Refining a nanobody against a putative pterin-4-alpha-carbinolamine dehydratase

The target, a putative pterin-4-alpha-carbinolamine dehydratase: MPQDAKLSAEEIAHALEPLPGWEVKAGKLHKEYRFPDFSRAMGFMVTSAFAIEAMNHHPEWCNVYNRVTVELISHDVGGITRRDVRLAAKLEETAQKML

The starting nanobody: QVQLVESGGGLVQAGGSLRLSCAASGNNFTPFVGGWYRQTPGSQRELVATILPILPNSAGNTNYVDSVKGRFTISGDNAKNTVYLQMSSLKPEDTAVYYCNLLVDDLVLGRLYLYWGQGTQVTVSS

Modelled complex:
């Protein structure tokens, strides 16, 4: 199957404009979400897991109390691809329901 | 080749409304991120509104410059490869050339491509 191409810095910057708080950090898309409480943070992760499974593209993420830190990269190409941006957009959509 | 066609600009009195459209033509792509920008002479192009993803009847992830929040709404219809900007309560300060852009998903090459429109003039008279 053809691999997705790595995005250029310009393409990434443009794609992140509708995604406030998302940035490039250490070669990955990065955002830290802060929810009102632990239940909302966990609800975000569990709800997101269904979309993540359907997209077959998984984040590197962790949870500490009300915070969820998310990092996205496409390891098969060693960079950020349209799959990472697509997942970031979906996480942002889900997060808005839990904040 | 993808080409963007903007429409809906023109002259309107303050307080009026306009709807800008940006339609992409071409094959084997899906619009992914849509944006509207504006520019006055002597200034840099300013973000007005963006949306990701472009879906029919969906708000998507949006971002607006503060001066248009509550007055402008970005939306899209990827079945028509079109992004819209509904502008309400227009003010003379909104007078500018409005440019659309689309970051499109090329389904054959598996990457995104950024295209800009030619611009459409919006003039708001007092």
């Amino acid at each position: 199957m053809p691999q997705d191409a790595k995005l250029s810095a310009e393409e990434i910057a443009h794609a992140l404009e509708p995604l406030p708080g998302w940035e490039v950090k250490a070669g990955k898309l990065h955002k830290e979400y802060r929810f009102p409480d632990f239940s909302r943070a966990m609800g975000f992760m569990v709800t997101s897991a269904f979309a993540i499974e359907a997209m077959n593209h998984h984040p590197e993420w962790c949870n500490v109390y009300n915070r969820v830190t998310v990092e996205l990269i496409s390891h098969d190409v060693g960079g950020i691809t349209r799959r990472d941006v697509r997942l970031a957009a979906k996480l942002e959509e889900t997060a808005q329901k839990m904040l | 080749q993808v080409q963007l066609v903007e429409s809906g600009g023109g002259l309107v009195q303050a307080g009026g409304s306009l709807r800008l459209s940006c339609a992409a033509s071409g094959n084997n792509f899906t619009p992914f991120v849509g944006g509207w920008y504006r520019q006055t002479p002597g200034s840099q192009r300013e973000l007005v509104a963006t949306i990701l993803p472009i879906l029919p009847n969906s708000a998507g992830n949006t971002n607006y410059v503060d001066s248009v929040k509550g007055r402008f709404t970005i939306s899209g219809d990827n079945a028509k490869n079109t992004v819209y900007l509904q502008m309400s309560s227009l003010k003379p300060e909104d007078t500018a050339v409005y440019y659309c852009n689309l970051l499109v998903d090329d389904l054959v090459l598996g990457r995104l491509y950024l295209y800009w429109g030619q611009g459409t003039q919006v003039t708001v008279s007092s």

The site comprises a helical stretch of the target from E10 to E17, the loops on either side (P2 to L7 and P18 to P20), and a second helical stretch from R82 to Q96. The binder's CDR3 lies over target A5, L7, E10 to A15 and the arginines R82 and R86. CDR1 meets target A15, P18, V85 and R86, while CDR2 and nearby framework residues cover E17 to L19, A89 and E92. Numbering is sequential along each chain and follows no antibody scheme.

All structures and binding effects here are computed by a model, not measured. Each round modifies the best design so far, called the incumbent.

Round 1 makes two replacements, I51K in CDR2 and G110R in CDR3. The variant is predicted to bind more tightly and becomes the incumbent. Binder G110 offers only a backbone hydrogen bond with target A5. Arginine keeps this, lies against target P2 and D4, hydrogen bonds to the P2 backbone and forms a salt bridge with D4, although it also approaches the like charge of target R82. Position 51 only grazes target P18 with either side chain. The new contacts belong to R110, but this comparison cannot divide the credit.

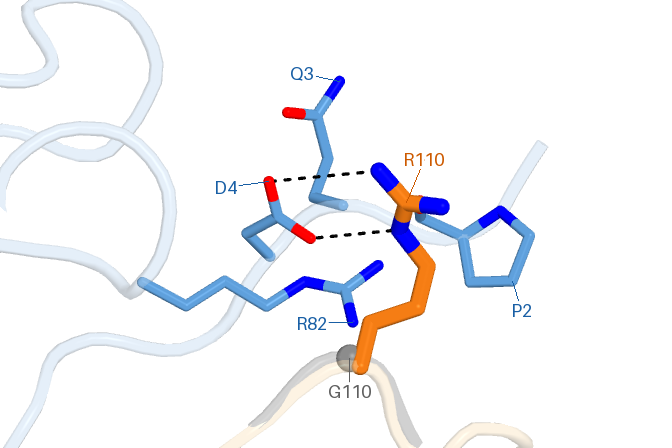
G110R near target P2, Q3, D4 and R82, with the old side chain in gray, the new one in orange and target residues in blue. Dashes in these pictures mark polar contacts in a single prediction; some don't hold up in repeat predictions, and the text doesn't count them.

Round 2 combines F32M in CDR1 with R110K. It scores above the incumbent, and both are kept. Methionine rests on target V85 and R86, as phenylalanine does. Lysine gives up the salt bridge with target D4 and the hydrogen bond to P2, but retains the backbone bond with A5 and lies along P2, Q3, D4 and R82. Either flexible side chain may fit better than its bulkier predecessor; evidently a design can lose a salt bridge and still improve.

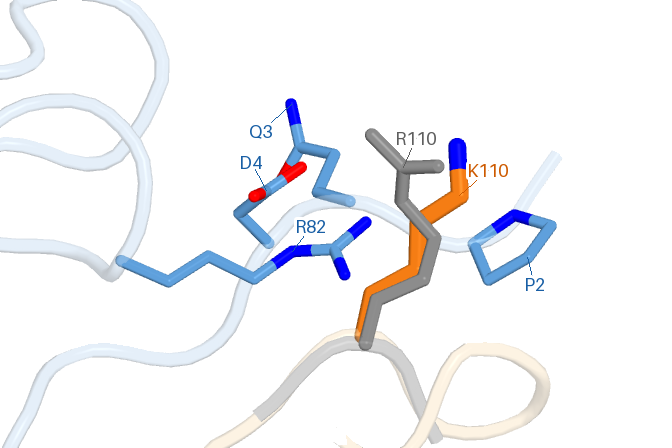
R110K with target P2, Q3, D4 and R82.

Round 3 tries K51I, which is predicted to bind much more weakly, so lysine stays. The direct change is small: K51 brushes target P18, and isoleucine makes no lasting contact. Elsewhere, binder N61 loses its contacts with target P18 and L19 and its hydrogen bond to the A89 backbone. This suggests that, in this design, position 51 acts indirectly, through the arrangement of its neighbors.

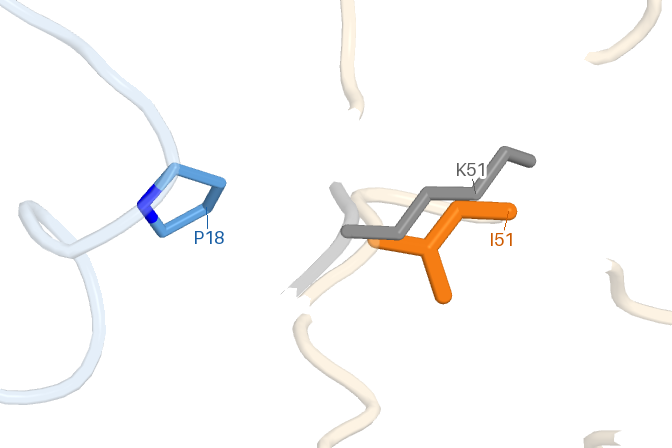
K51I beside target P18.

In round 4, L114Q in CDR3 scores far below the incumbent and is discarded. Leucine sits against target E10 and H14, and glutamine exchanges that packing for a hydrogen bond to H14. Binder L103 also shifts from target E11 to H14. Even polar residues offer methylene groups and ring faces to pack against, and covering these appears to be worth more here than a hydrogen bond that must compete with water.

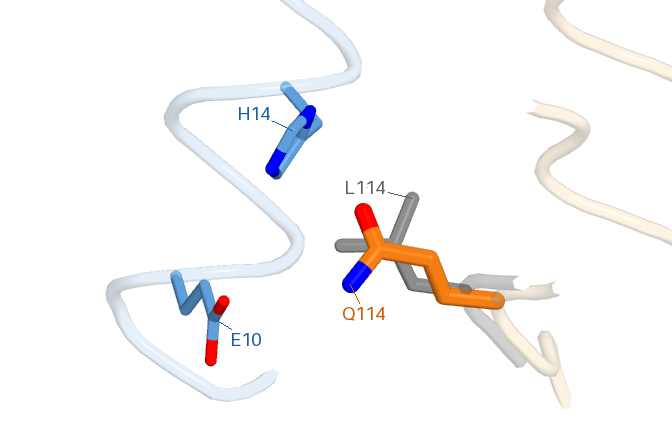
L114Q with target E10 and H14.

Round 5 introduces P53L in CDR2. The variant is predicted to bind more tightly and takes over. Proline skims target E93, whereas leucine has no steady partner, so the gain probably arises nearby. Binder I54 now meets target R86, binder L55 meets target A89, and binder Y37 hydrogen bonds to target H14. Removing proline's backbone constraint may let the loop settle against the helix. Binder N61 loses the same contacts as in round 3, so they are not indispensable.

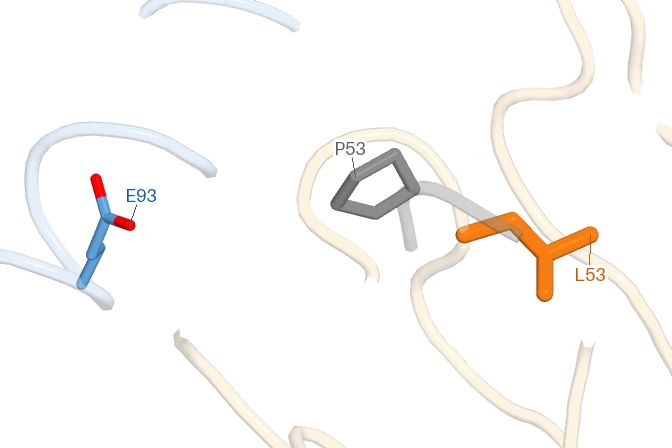
P53L near target E93.

Round 6 tests D105Y in CDR3, which scores far below the incumbent and is rejected. Aspartate forms salt bridges with both target R82 and R86. With tyrosine the model cannot place the binder confidently, leaving no new contacts to interpret. The likely cost is the exchange of a compact negative charge, well suited to two arginines, for a large neutral ring.

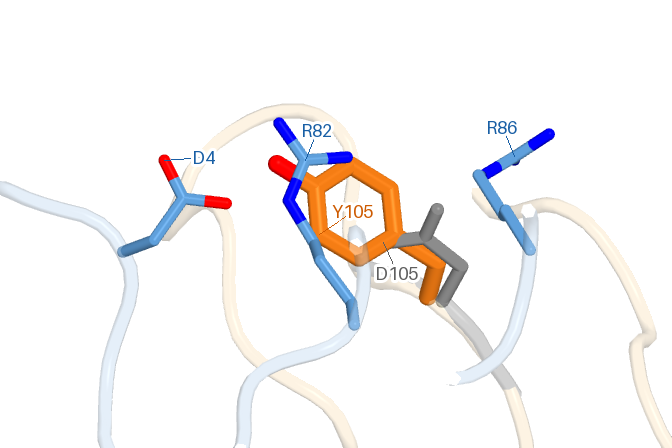
D105Y laid onto the earlier design's pose, with target D4, R82 and R86.

Round 7 makes the CDR3 replacement R111T and scores about level with the incumbent, which stands. Arginine has only glancing contact with target A5, E11 and R82 in this design, and threonine is similarly peripheral to A5, L7 and R82. Binder L112 gains contact with target V85, without evident benefit. Neither length nor charge seems to matter much at position 111.

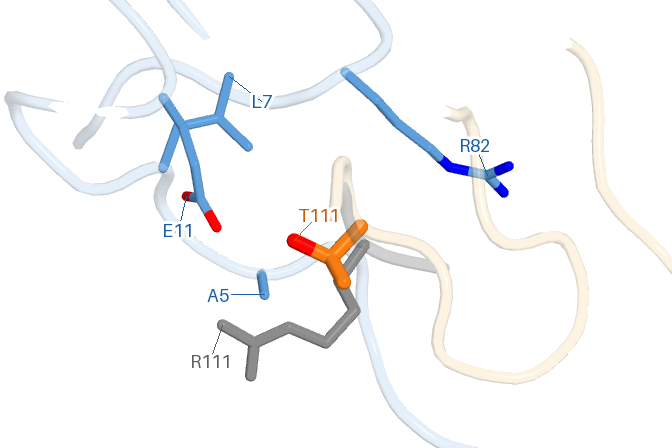
R111T with target A5, L7, E11 and R82.

Round 8 applies K51I to the present incumbent. Predicted binding is essentially unchanged, and K51 is retained. Both side chains merely graze target P18, while binder M32 loses contact with target R86 and binder N61 loses a hydrogen bond to the target P18 backbone. The same replacement is very costly in round 3, and only P53L distinguishes the two backgrounds. The value of lysine therefore appears to depend on the rest of CDR2.

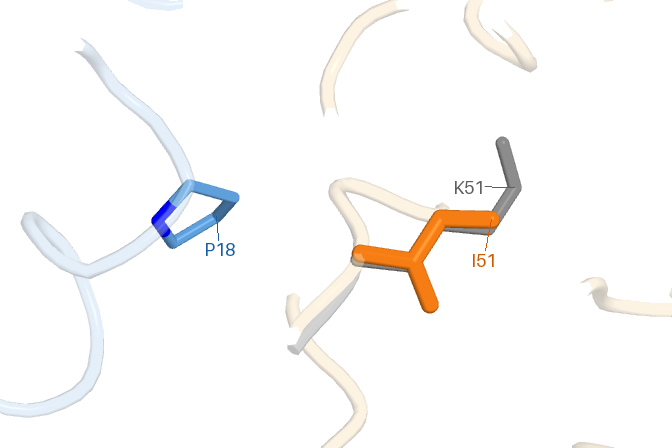
K51I and target P18.

In round 9, L112W in CDR3 is predicted to bind much more weakly and is dropped. Leucine fits between target L7 and R82, where the N-terminal loop neighbors the second helical stretch. The tryptophan variant yields no reliable arrangement of the complex. A plausible reading is that the space accommodates an aliphatic side chain but not a broad, rigid indole.

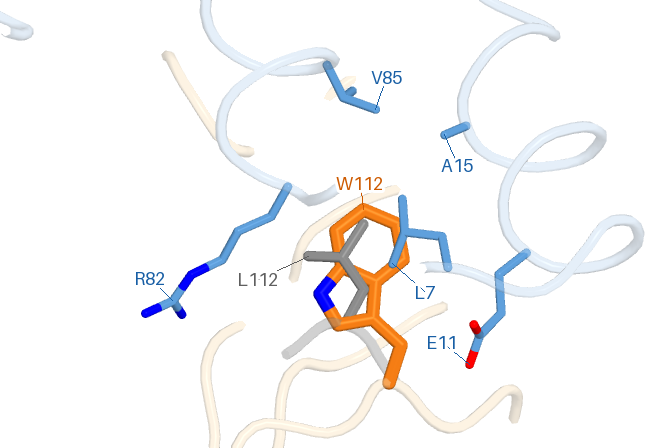
L112W among target L7, E11, A15, R82 and V85.

Round 10 pairs I54L in CDR2 with L112R. It scores below the incumbent, and neither is kept. Arginine still touches target L7 but leaves R82, forming a salt bridge with E11 and a hydrogen bond to the K6 backbone. Position 54 adds target V85 to its contact with R86. The binder also shifts: its V33, L52 and L55 gain contacts, but its M32 comes off target V85 and R86, and its Y37 loses the bond to target H14. The new polar interactions may not repay this rearrangement, for which either replacement could be responsible.

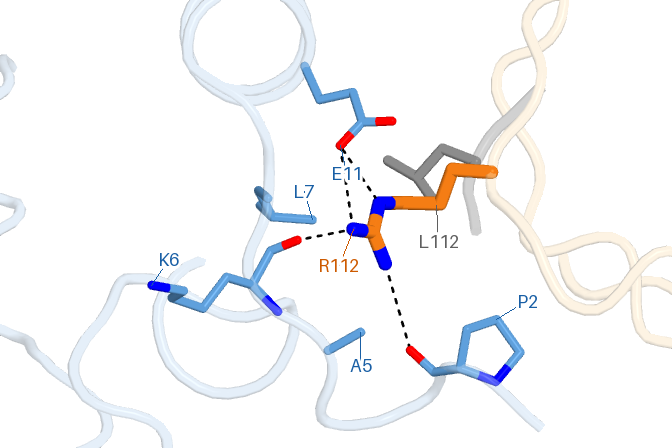
L112R with target P2, A5, K6, L7 and E11, the old binder laid onto the new pose.

Round 11 makes L55I in CDR2 and L114I in CDR3. Tighter binding is predicted, and both pass into the incumbent. Position 55 stays against target A89 and E93. Position 114 keeps target E10 and H14 and adds E11, while binder L103 loses contact with E11 and binder Y37 its bond to H14. Isoleucine preserves the nonpolar character but branches nearer the backbone, which may suit the helix surface at either position.

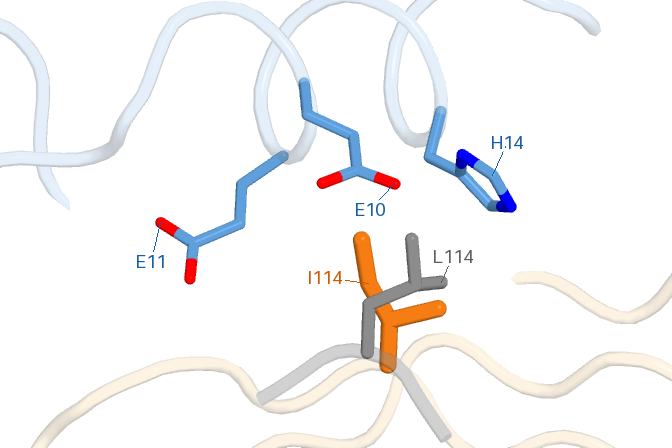
L114I with target E10, E11 and H14.

Round 12 tries L103F and K110L, both in CDR3. The pair scores far below the incumbent and is set aside. Leucine at 110 still touches target P2 and R82, but lacks lysine's contact with the acidic D4 and its backbone bond with A5. Phenylalanine at 103 keeps target A15 and trades H14 for E11. Binder N63, R111 and I114 also lose interactions with target E17, E11 and E10, respectively. The missing charge, the added bulk or both could account for the drop.

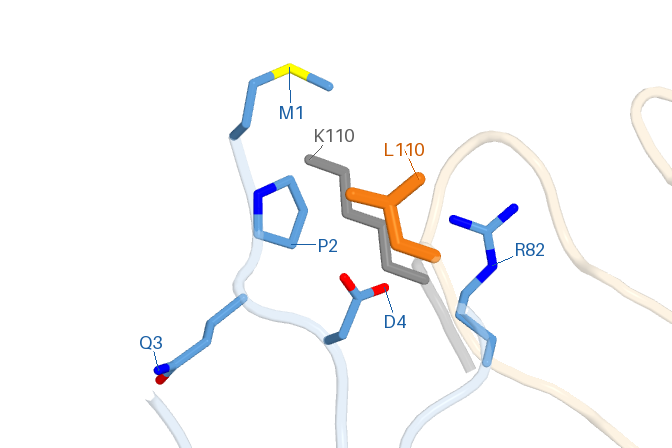
K110L with target M1, P2, Q3, D4 and R82.

In round 13, T50S in CDR2 scores above the incumbent and is adopted. Threonine presses against target E17, whereas serine, smaller by a methyl group, only brushes E17 and P18. Binder S58 also loses a hydrogen bond to target Q96. The contacts do not explain this improvement.

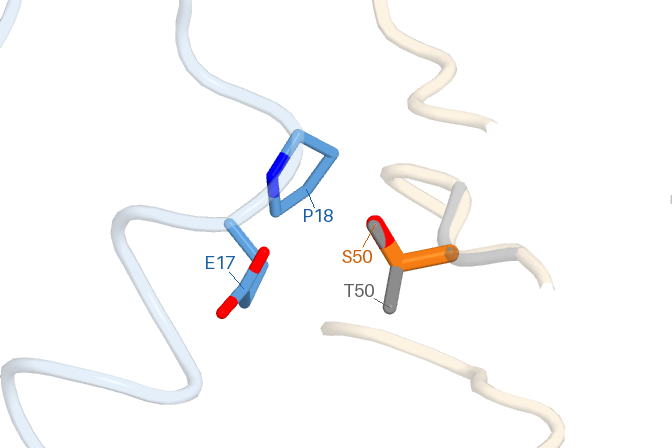
T50S beside target E17 and P18.

Round 14 places two tryptophans in CDR3, L107W and L109W. The variant is predicted to bind more weakly, so both leucines remain. Binder L107 lightly touches target R82 and R86, and its replacement finds no steady contact. Position 109 goes from skimming target P2 to skimming P2 and Q3. At the rim of the interface, the larger rings seem to add nonpolar surface without burying it.

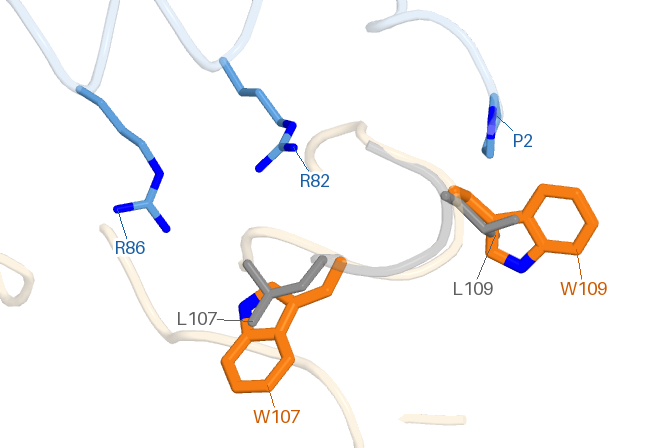
L109W and L107W near target P2, R82 and R86.

Round 15 combines V33L in CDR1 with R111I. It scores far below the incumbent and is not carried forward. Valine sits on target A15 and P18, while binder R111 is only marginally in contact; the variant cannot be positioned with confidence. Since position 111 tolerates threonine, crowding by the longer side chain at 33 is the likelier cause, although neither replacement is tested alone.

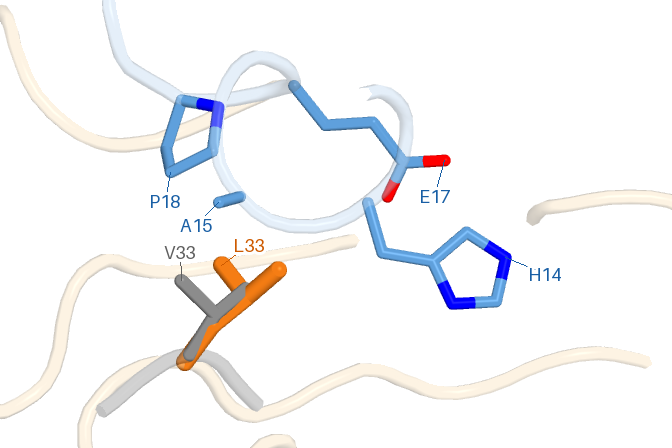
V33L with target H14, A15, E17 and P18.

Round 16 makes T30I in CDR1 and L52V in CDR2. Much weaker binding is predicted, and the incumbent stands. Position 30 scarcely reaches target R86 in either form. Binder L52 spans a nonpolar patch of target P18, L19 and A89, and the shorter valine loses A89, although binder S50 gains contact with P18. Failure to span the patch is a reasonable explanation, but a contribution from T30I cannot be excluded.

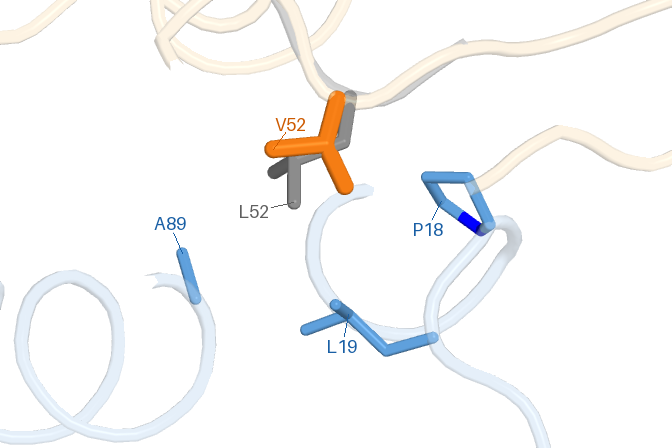
L52V with target P18, L19 and A89.

Round 17 pairs S50T with I114S, scores far below the incumbent and is rejected. Position 50 touches target E17 and P18 only lightly in both designs. Isoleucine at 114 covers target E10, E11 and H14, whereas serine just reaches H14. Reversing round 13 should cost something, but the larger fall here, together with the glutamine result, points to lost nonpolar packing at 114.

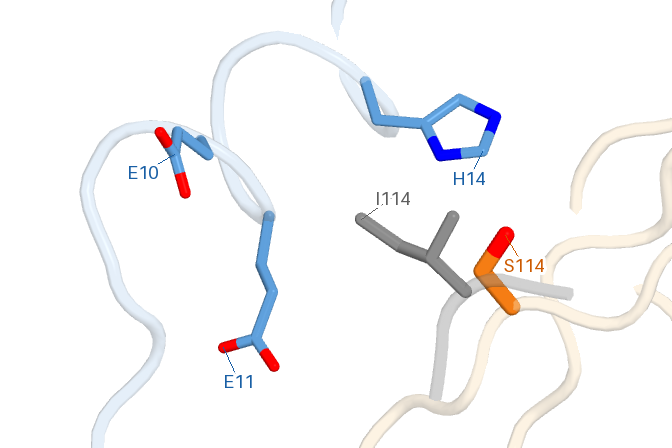
I114S with target E10, E11 and H14.

The best design is the incumbent from round 13, which is predicted to bind much more tightly than the start and has a confidently modelled interface. It carries F32M, T50S, I51K, P53L, L55I, G110K and L114I.

Its sequence is: QVQLVESGGGLVQAGGSLRLSCAASGNNFTPMVGGWYRQTPGSQRELVASKLLIIPNSAGNTNYVDSVKGRFTISGDNAKNTVYLQMSSLKPEDTAVYYCNLLVDDLVLKRLYIYWGQGTQVTVSS

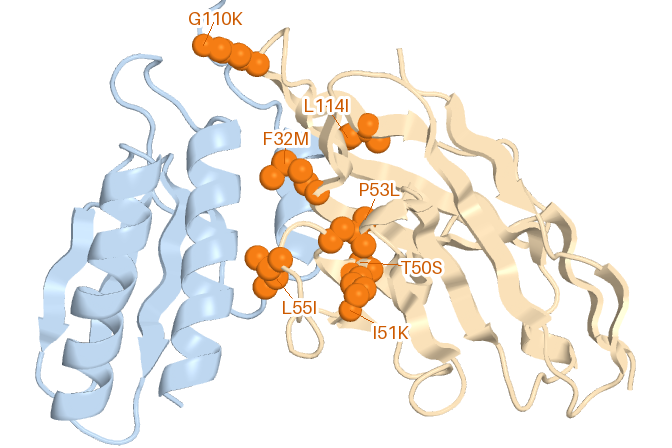
The final complex, with the target in pale blue, the binder in pale orange and the side chains that differ from the start as orange spheres.

Against this target, the predictions favor well-fitted aliphatic side chains around a few polar anchors. In the binder's CDR3, they favor aspartate at 105 facing target R82 and R86, and a long basic residue at 110 lying beside target D4 with its backbone bonded to A5. Leucine suits 112, between target L7 and R82, and a branched nonpolar residue suits 114, across target E10, E11 and H14.

In the other loops, the evidence comes largely from paired replacements and is less certain. The preferred design sets binder M32 on target V85 and R86, V33 on A15 and P18, L52 across P18, L19 and A89, and I54 and I55 along the helix from R86 to E93. Single replacements favor binder S50 and L53 despite little direct contact, and K51 matters when proline occupies 53.

The designs that fare worse put aromatic bulk at binder positions 103, 105, 107, 109 or 112, arginine at 112, leucine at 110 or a polar residue at 114, or they lengthen 33 or shorten 52. An extra hydrogen bond or salt bridge is not predicted to help here when it displaces existing packing.